The target is a bacterial DUF1905 domain-containing protein.

Target sequence: MDAFEIKLKGKVWLYTGGKSSWHFVMLPKGKSRDLRNFFAGMERGFGSLPVEVTIGKTTWRTSIFPDSKEGAYLLPLKAAVRKSEKIEAGDNVSFLLKILV

Starting minibinder sequence: MDEEVKEKVKKLFRVYLEKGPENFMGSEEMDNAVDELIKAVKESNLSKEEKEEILKILGFVGNINEALQKLIVAVEMPEDDPVVKKFKEELQ

The predicted pose of the binder on its target:
Amino acid sequence: MDAFEIKLKGKVWLYTGGKSSWHFVMLPKGKSRDLRNFFAGMERGFGSLPVEVTIGKTTWRTSIFPDSKEGAYLLPLKAAVRKSEKIEAGDNVSFLLKILV
Amino acid sequence: MDEEVKEKVKKLFRVYLEKGPENFMGSEEMDNAVDELIKAVKESNLSKEEKEEILKILGFVGNINEALQKLIVAVEMPEDDPVVKKFKEELQ
């Protein structure tokens, strides 16, 4: 569905919890609201929407997750993608997001 | 009583432990385990308030480790359960 293929930019954040850490990008709140409204009732676990993401030359499938505190979706960045694209916390990334509902 | 809910919670934690936090978020296995847990909660004999608490935790994101810790408490999972112990070791 071409209407739900969007190009976005965001800053990479690091969450640290004990021995574990994970990286994510926060989607803009306006786009997040639009996605929540359009895909209401189609959510998966933890309120997620399945997506395909492209950064640079890397494309992978994951999900975006709602963060109730910020009112925005979070996009997790797994280690393999970060290694391939040389992404670190604090970086700004551009990505293509395709919603796979 | 709530044995199926606890079993689905254990399944969710096993997926987390097998994949690790970096690969758990967004996986099909996570989504399937959560869907099964939601169904078990809705079909359980838990009170309306207990069901609402668990379902709220399952809609919470931003700190998955915190959400999973809240889930252990909400379903009264024993602290000496091998899966729970393994999960808490990963937090340290």
């Amino acid at each position: 569905m071409d209407a739900f293929e969007i190009k976005l930019k965001g800053k990479v954040w690091l969450y640290t919890g004990g021995k574990s850490s994970w990286h994510f990008v926060m989607l803009p709140k306006g786009k997040s609201r639009d996605l929540r409204n359009f895909f209401a009732g189609m959510e998966r676990g933890f309120g997620s929407l399945p997506v395909e993401v492209t950064i640079g030359k890397t494309t992978w499938r994951t999900s975006i997750f709602p963060d109730s505190k910020e009112g925005a979706y979070l996009l997790p960045l797994k280690a393999a993608v970060r290694k391939s694209e040389k992404i670190e916390a604090g970086d700004n990334v551009s990505f293509l997001l395709k919603i796979l509902v | 009583m709530d044995e199926e809910v606890k079993e689905k919670v254990k399944k969710l934690f096993r997926v987390y432990l097998e994949k690790g936090p970096e690969n758990f978020m967004g996986s099909e296995e996570m989504d399937n385990a959560v869907d099964e847990l939601i169904k078990a909660v809705k079909e359980s004999n838990l009170s309306k308030e207990e069901k609402e608490e668990i379902l709220k935790i399952l809609g919470f994101v931003g700190n998955i480790n915190e959400a999973l810790q809240k889930l252990i408490v909400a379903v009264e999972m024993p602290e000496d359960d091998p899966v729970v112990k393994k999960f808490k070791e990963e937090l340290q």

Every structure and binding outcome described here is a computational prediction, not a measurement.

The first design carries the binder loop mutation N63H and is predicted to bind about as well as the starting sequence. Asparagine both touches and hydrogen-bonds to target Y15, whereas histidine only touches it, suggesting that the hydrogen bond adds little. N63 is retained.

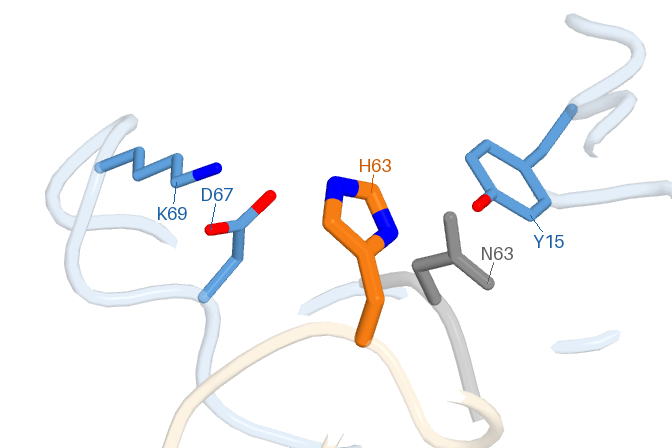
N63H beside target Y15 and D67, with the old side chain in gray, the new one in orange and target residues in blue. Here and below, any dashes link polar atoms that lie close in one sampled model; the text follows the consensus of the predictions, so the two can differ.

E22T, in another binder loop, is predicted to impair binding and is discarded. Glutamate forms a salt bridge with target R82, which a short, neutral threonine cannot reproduce. That loss is a plausible cause, although the mutant cannot be placed reliably on the target.

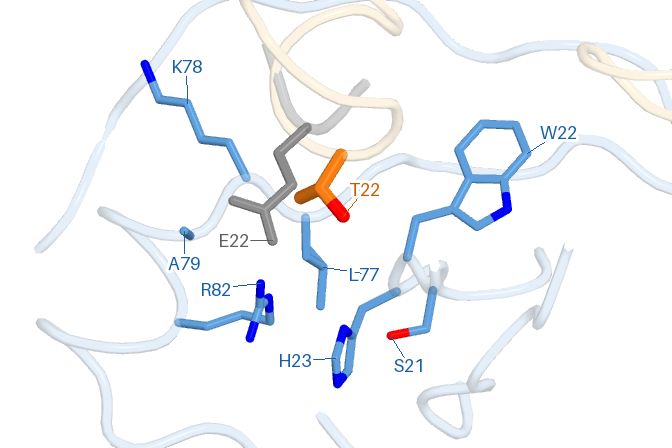
E22T with target H23, A79 and R82.

In the binder's second helix, D31N leaves predicted binding essentially unchanged. Asparagine still lies against target R44 and adds a hydrogen bond to target S63, while the backbones of binder G59 and target G47 become bonded. These additions bring no clear benefit, and D31 stays.

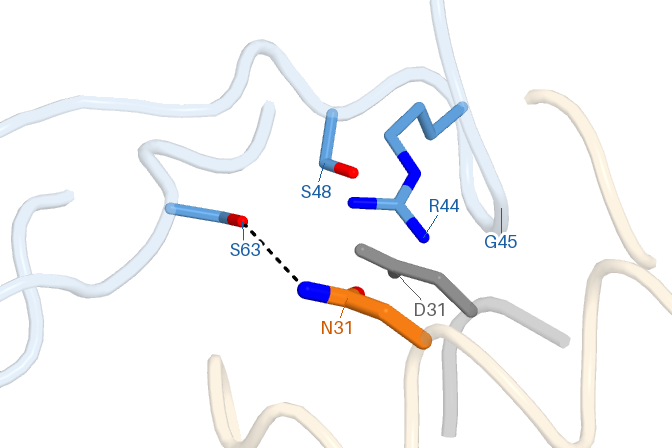
D31N near target R44 and S63.

Combining L58V in the third helix with the loop mutation N63G is predicted to impair binding. L58 rests against target F46 and shares a backbone hydrogen bond with it, while N63 engages target Y15. Smaller side chains may weaken either aromatic contact, but the modelled complex is uncertain and the effects cannot be separated. Neither is kept.

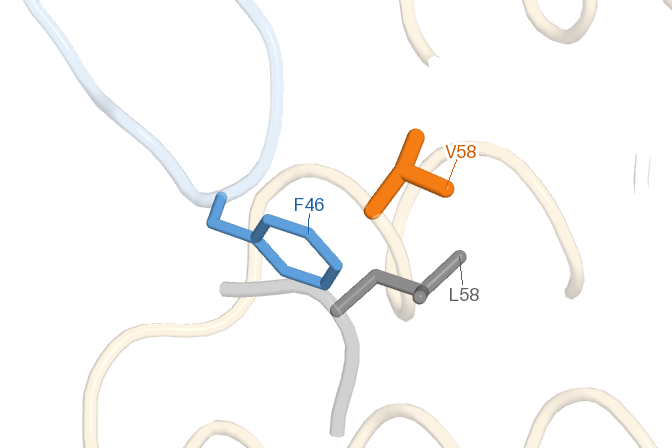
L58V beside target F46.

The loop mutation N23D is predicted to improve binding, giving a new best design so far. Both side chains only graze target K78, though a negative charge may suit that lysine. The contact changes occur nearby: binder P21 gains contact and a backbone hydrogen bond with target W22, binder E22 meets target A79, and binder M25 leaves target P76. The benefit may therefore come from a resettling of the loop.

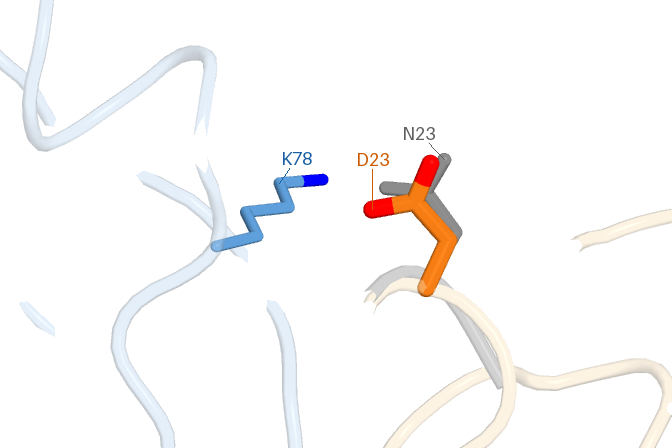
N23D beside target K78.

With D23 in place, D31F is predicted to impair binding and is dropped. Phenylalanine keeps the contact with target R44 but removes a negative charge beside it; elsewhere, binder E22 exchanges contact with target A79 for a hydrogen bond to target H23. Since neutral asparagine is tolerated here, the ring's bulk or hydrophobicity is a likelier cause than the lost charge.

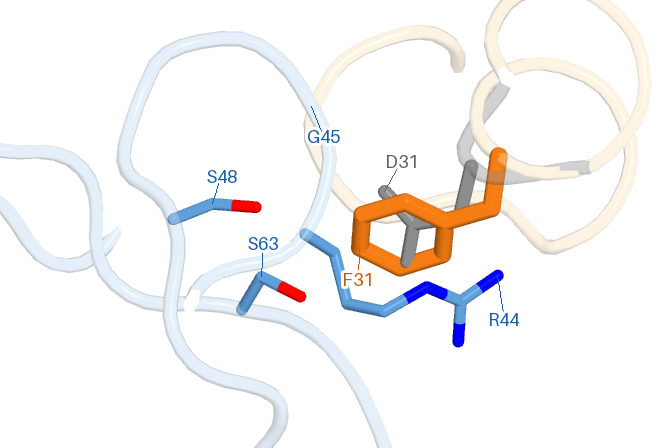
D31F near target R44 and S63.

Pairing E22N with E90Y, in the fifth helix, makes little difference to predicted binding. Binder N22 gives up target K78, A79 and the R82 salt bridge, instead touching target W22 and hydrogen-bonding to the H23 backbone. Binder Y90 settles against target K19 and S20, which glutamate only brushes, and forms a backbone hydrogen bond with K19. Gains may offset losses, and the pair is not carried forward.

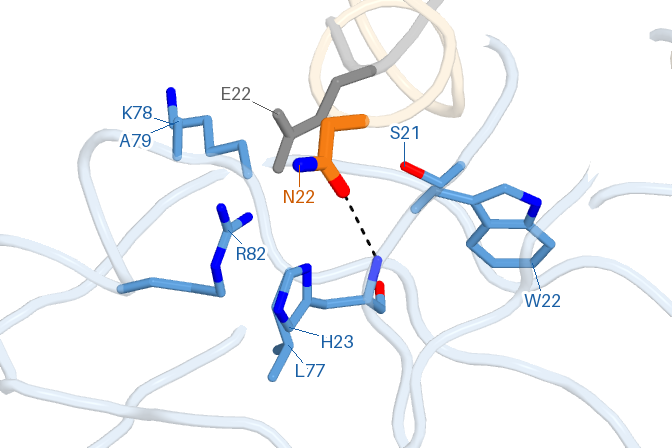
E22N with target W22, H23 and R82.

The loop mutation G26Q is predicted to impair binding severely. Glycine sits at the edge of contact with target R61, T62, S63 and F65, and its replacement yields no dependable arrangement of the complex. There may be no room for a side chain, or the loop may need a backbone shape that glycine adopts most easily.

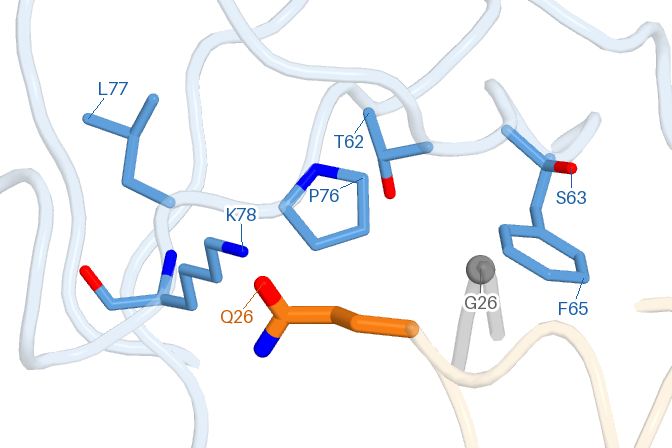
G26Q near target T62, S63 and F65.

G26V together with N65F, in the fourth helix, is also predicted to impair binding. N65 originally touches target W22, but the new contacts are too uncertain to describe. The result fits a need for glycine at position 26, although N65F could contribute. Both G26 and N65 are retained.

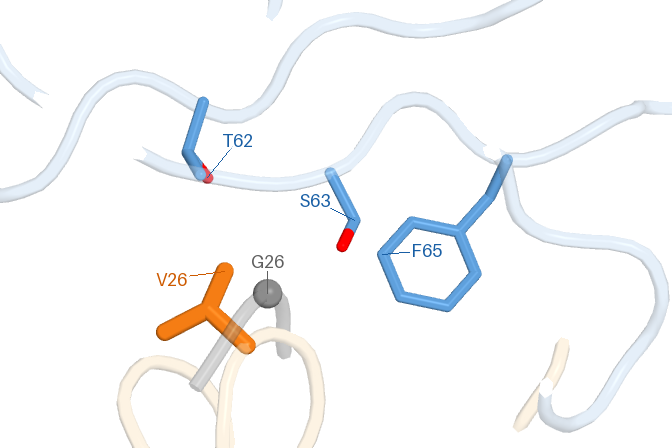
G26V near target T62, S63 and F65.

V61K, in the loop after the third helix, is predicted to improve binding greatly and joins N23D in the best design so far. Valine touches target F46 and P66; lysine keeps P66, leaves F46 and makes a backbone-to-backbone hydrogen bond with target S68. Among other shifts, binder D31 gains a salt bridge with target R44, and binder Q92 loses its backbone bond to target K19. Removing valine, which branches close to the main chain, may let the loop pair with S68.

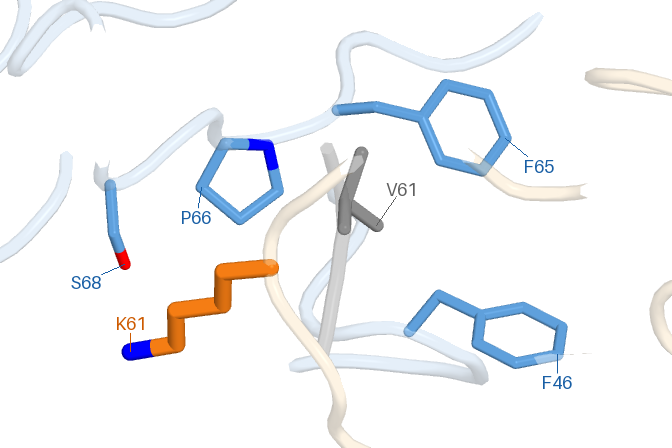
V61K with target F46, P66 and S68.

At the same position, K61H is predicted to have little effect on binding. Histidine preserves the contact with target P66 and the backbone pairing with S68, and adds further hydrogen bonding to that serine. Backbone placement thus appears to matter more than lysine's charge. K61 remains.

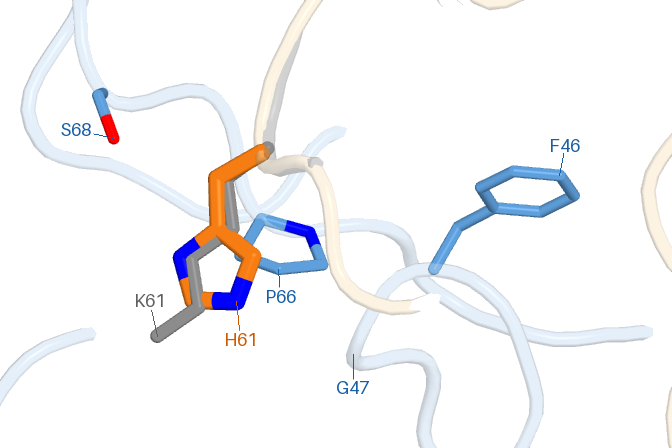
K61H with target P66 and S68.

Predicted binding also holds steady with E22D, which is not adopted on its own. The shorter acid keeps the salt bridge to target R82, touches target W22, and hydrogen-bonds to the backbone of target H23. Binder D23 gains a bond to the target A79 backbone, while binder P21 loses its bond to W22, perhaps an even trade.

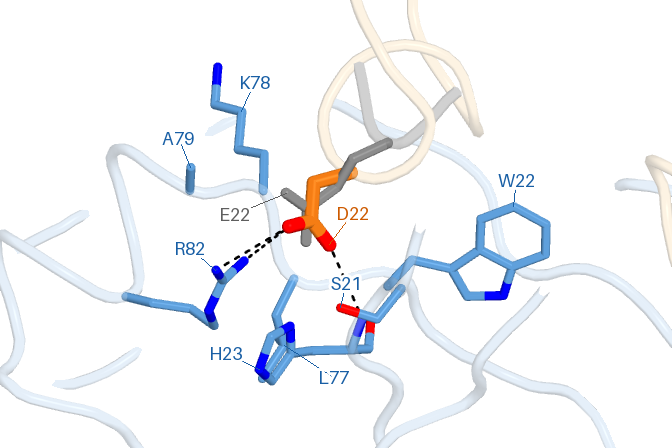
E22D with target W22, H23 and R82.

E22W is predicted to impair binding sharply and is rejected. Tryptophan cannot replace glutamate's salt bridge to target R82, and its large ring may not fit where glutamate bonds to target H23. No trustworthy bound structure emerges to confirm either explanation.

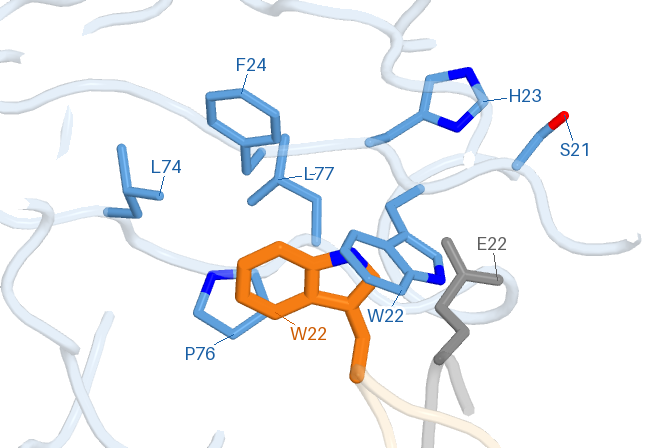
E22W with target W22, H23 and F24.

The adjacent loop mutations P21M and E22D together are predicted to improve binding, and both enter the best design so far. Binder M21 lies against target S21 and W22, whereas proline meets S20 and W22. Binder D22 keeps the R82 salt bridge, touches W22, and hydrogen-bonds to the target's S21 backbone and to both the backbone and side chain of H23. The backbones of binder G26 and E90 also gain bonds to target T62 and S20, respectively. Because E22D alone is neutral, the gain appears to require P21M, perhaps because removing proline frees the loop; whether methionine would suffice alone is untested.

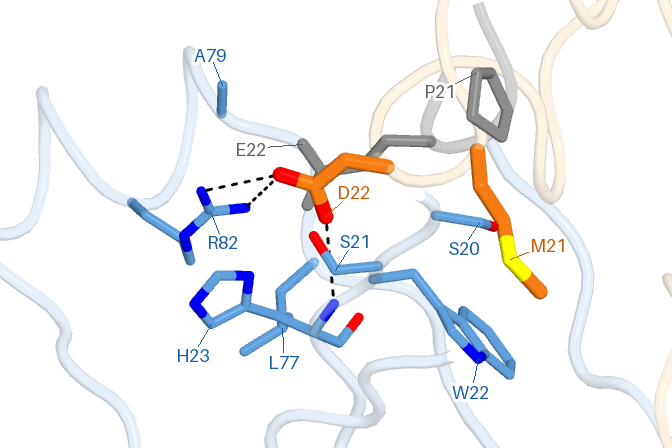
P21M and E22D with target S21, W22, H23 and R82.

On this background, D22L is predicted to impair binding. Leucine nestles among target W22, F24, P76 and K78 but forfeits aspartate's hydrogen bonds and salt bridge. Nonpolar contact seems a poor substitute for that polar network, and D22 stays.

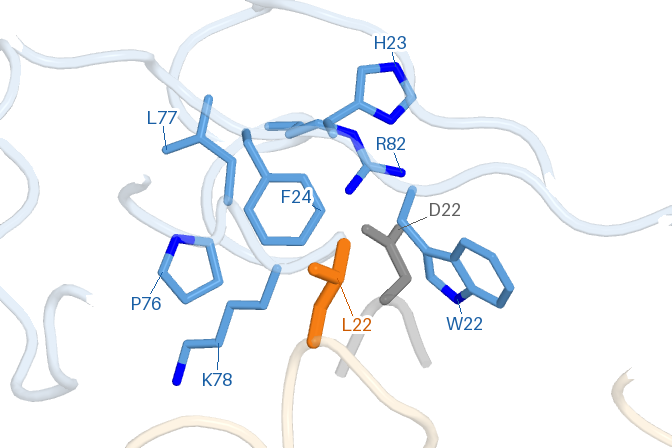
D22L with target W22, F24, P76, K78 and R82.

A design with I64W in the fourth helix and E90K in the fifth is predicted to impair binding substantially. Isoleucine touches target F46, whereas tryptophan finds no stable partner. Binder K90 keeps the backbone bond to target K19 but loses that to S20, and brings a positive charge near the target lysine. Either mutation could be responsible, and both are discarded.

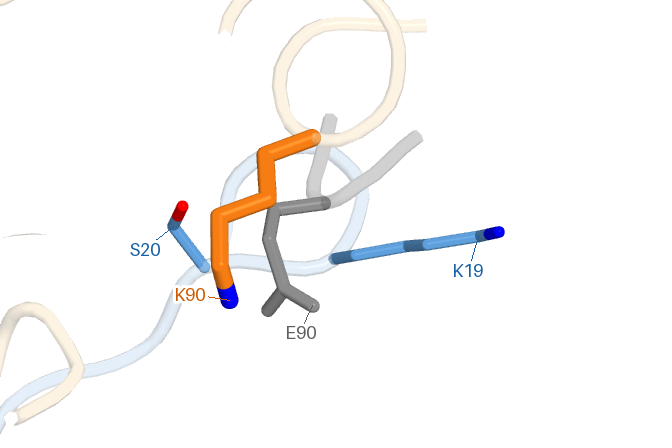
E90K beside target K19 and S20.

M21H is predicted to impair binding, so methionine is kept. Histidine still touches target W22 but shifts from S21 to S20. Binder D22 loses its bond to the target H23 side chain, and binder E90 loses its backbone bonds to target K19 and S20, suggesting that position 21 helps to align the surrounding polar contacts.

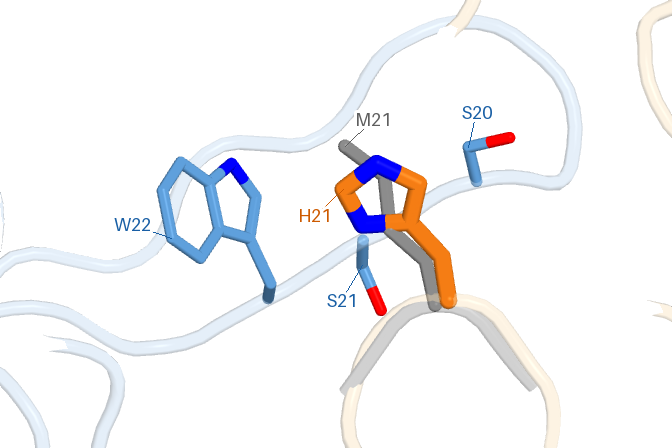
M21H with target S20, S21 and W22.

L58M produces no appreciable change in predicted binding and is not adopted. Methionine reproduces both leucine's contact with target F46 and its backbone hydrogen bond, as might be expected of a flexible hydrophobic residue of similar size.

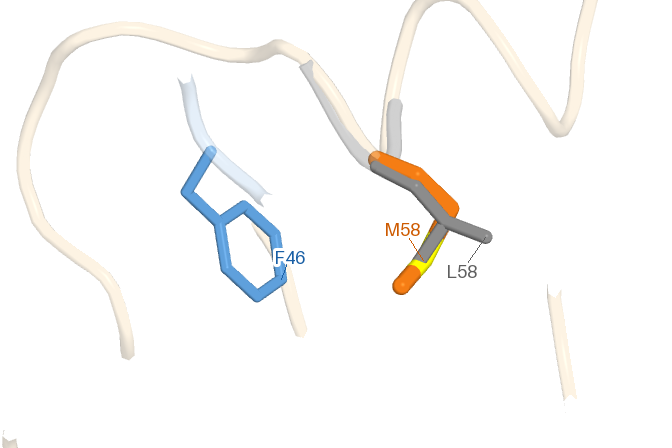
L58M beside target F46.

In the second helix, D35L is predicted to leave binding much as it is. The salt bridge to target R44 disappears and leucine makes no lasting contact in its place, so this ion pair appears dispensable. The design keeps D35.

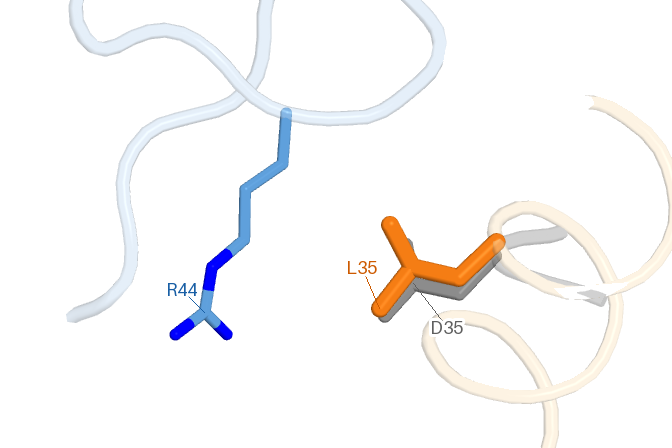
D35L beside target R44.

The best design overall carries P21M, E22D, N23D and V61K. Its interface is modelled with confidence, and it is predicted to bind far better than the starting design.

Final sequence: MDEEVKEKVKKLFRVYLEKGMDDFMGSEEMDNAVDELIKAVKESNLSKEEKEEILKILGFKGNINEALQKLIVAVEMPEDDPVVKKFKEELQ

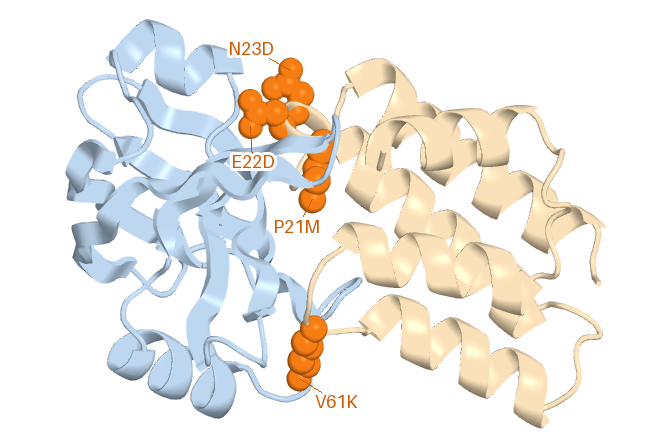
The final complex, with the target in pale blue, the binder in pale orange and the side chains of P21M, E22D, N23D and V61K as orange spheres.

Against this target, the predictions favor a binder with well-fitted loops and hydrophobic cover for target F46 and F65. The loop spanning binder positions 21 to 26 does best with methionine at 21 against target S21 and W22, aspartate at 22 engaging target H23 and R82, aspartate at 23 near target K78 and A79, and glycine at 26. At binder position 61, lysine or histidine is favored over valine, with the backbone paired to target S68. Binder M25, M30, L58, I64 and A67 supply the hydrophobic cover, and methionine serves equally at 58.

The predictions tolerate histidine at binder position 63, asparagine at 31 and leucine at 35. They disfavor threonine, leucine or tryptophan at 22, histidine at 21, glutamine at 26 and phenylalanine at 31. The pairs L58V with N63G, G26V with N65F, and I64W with E90K are also disfavored, although the contribution of each member remains unresolved.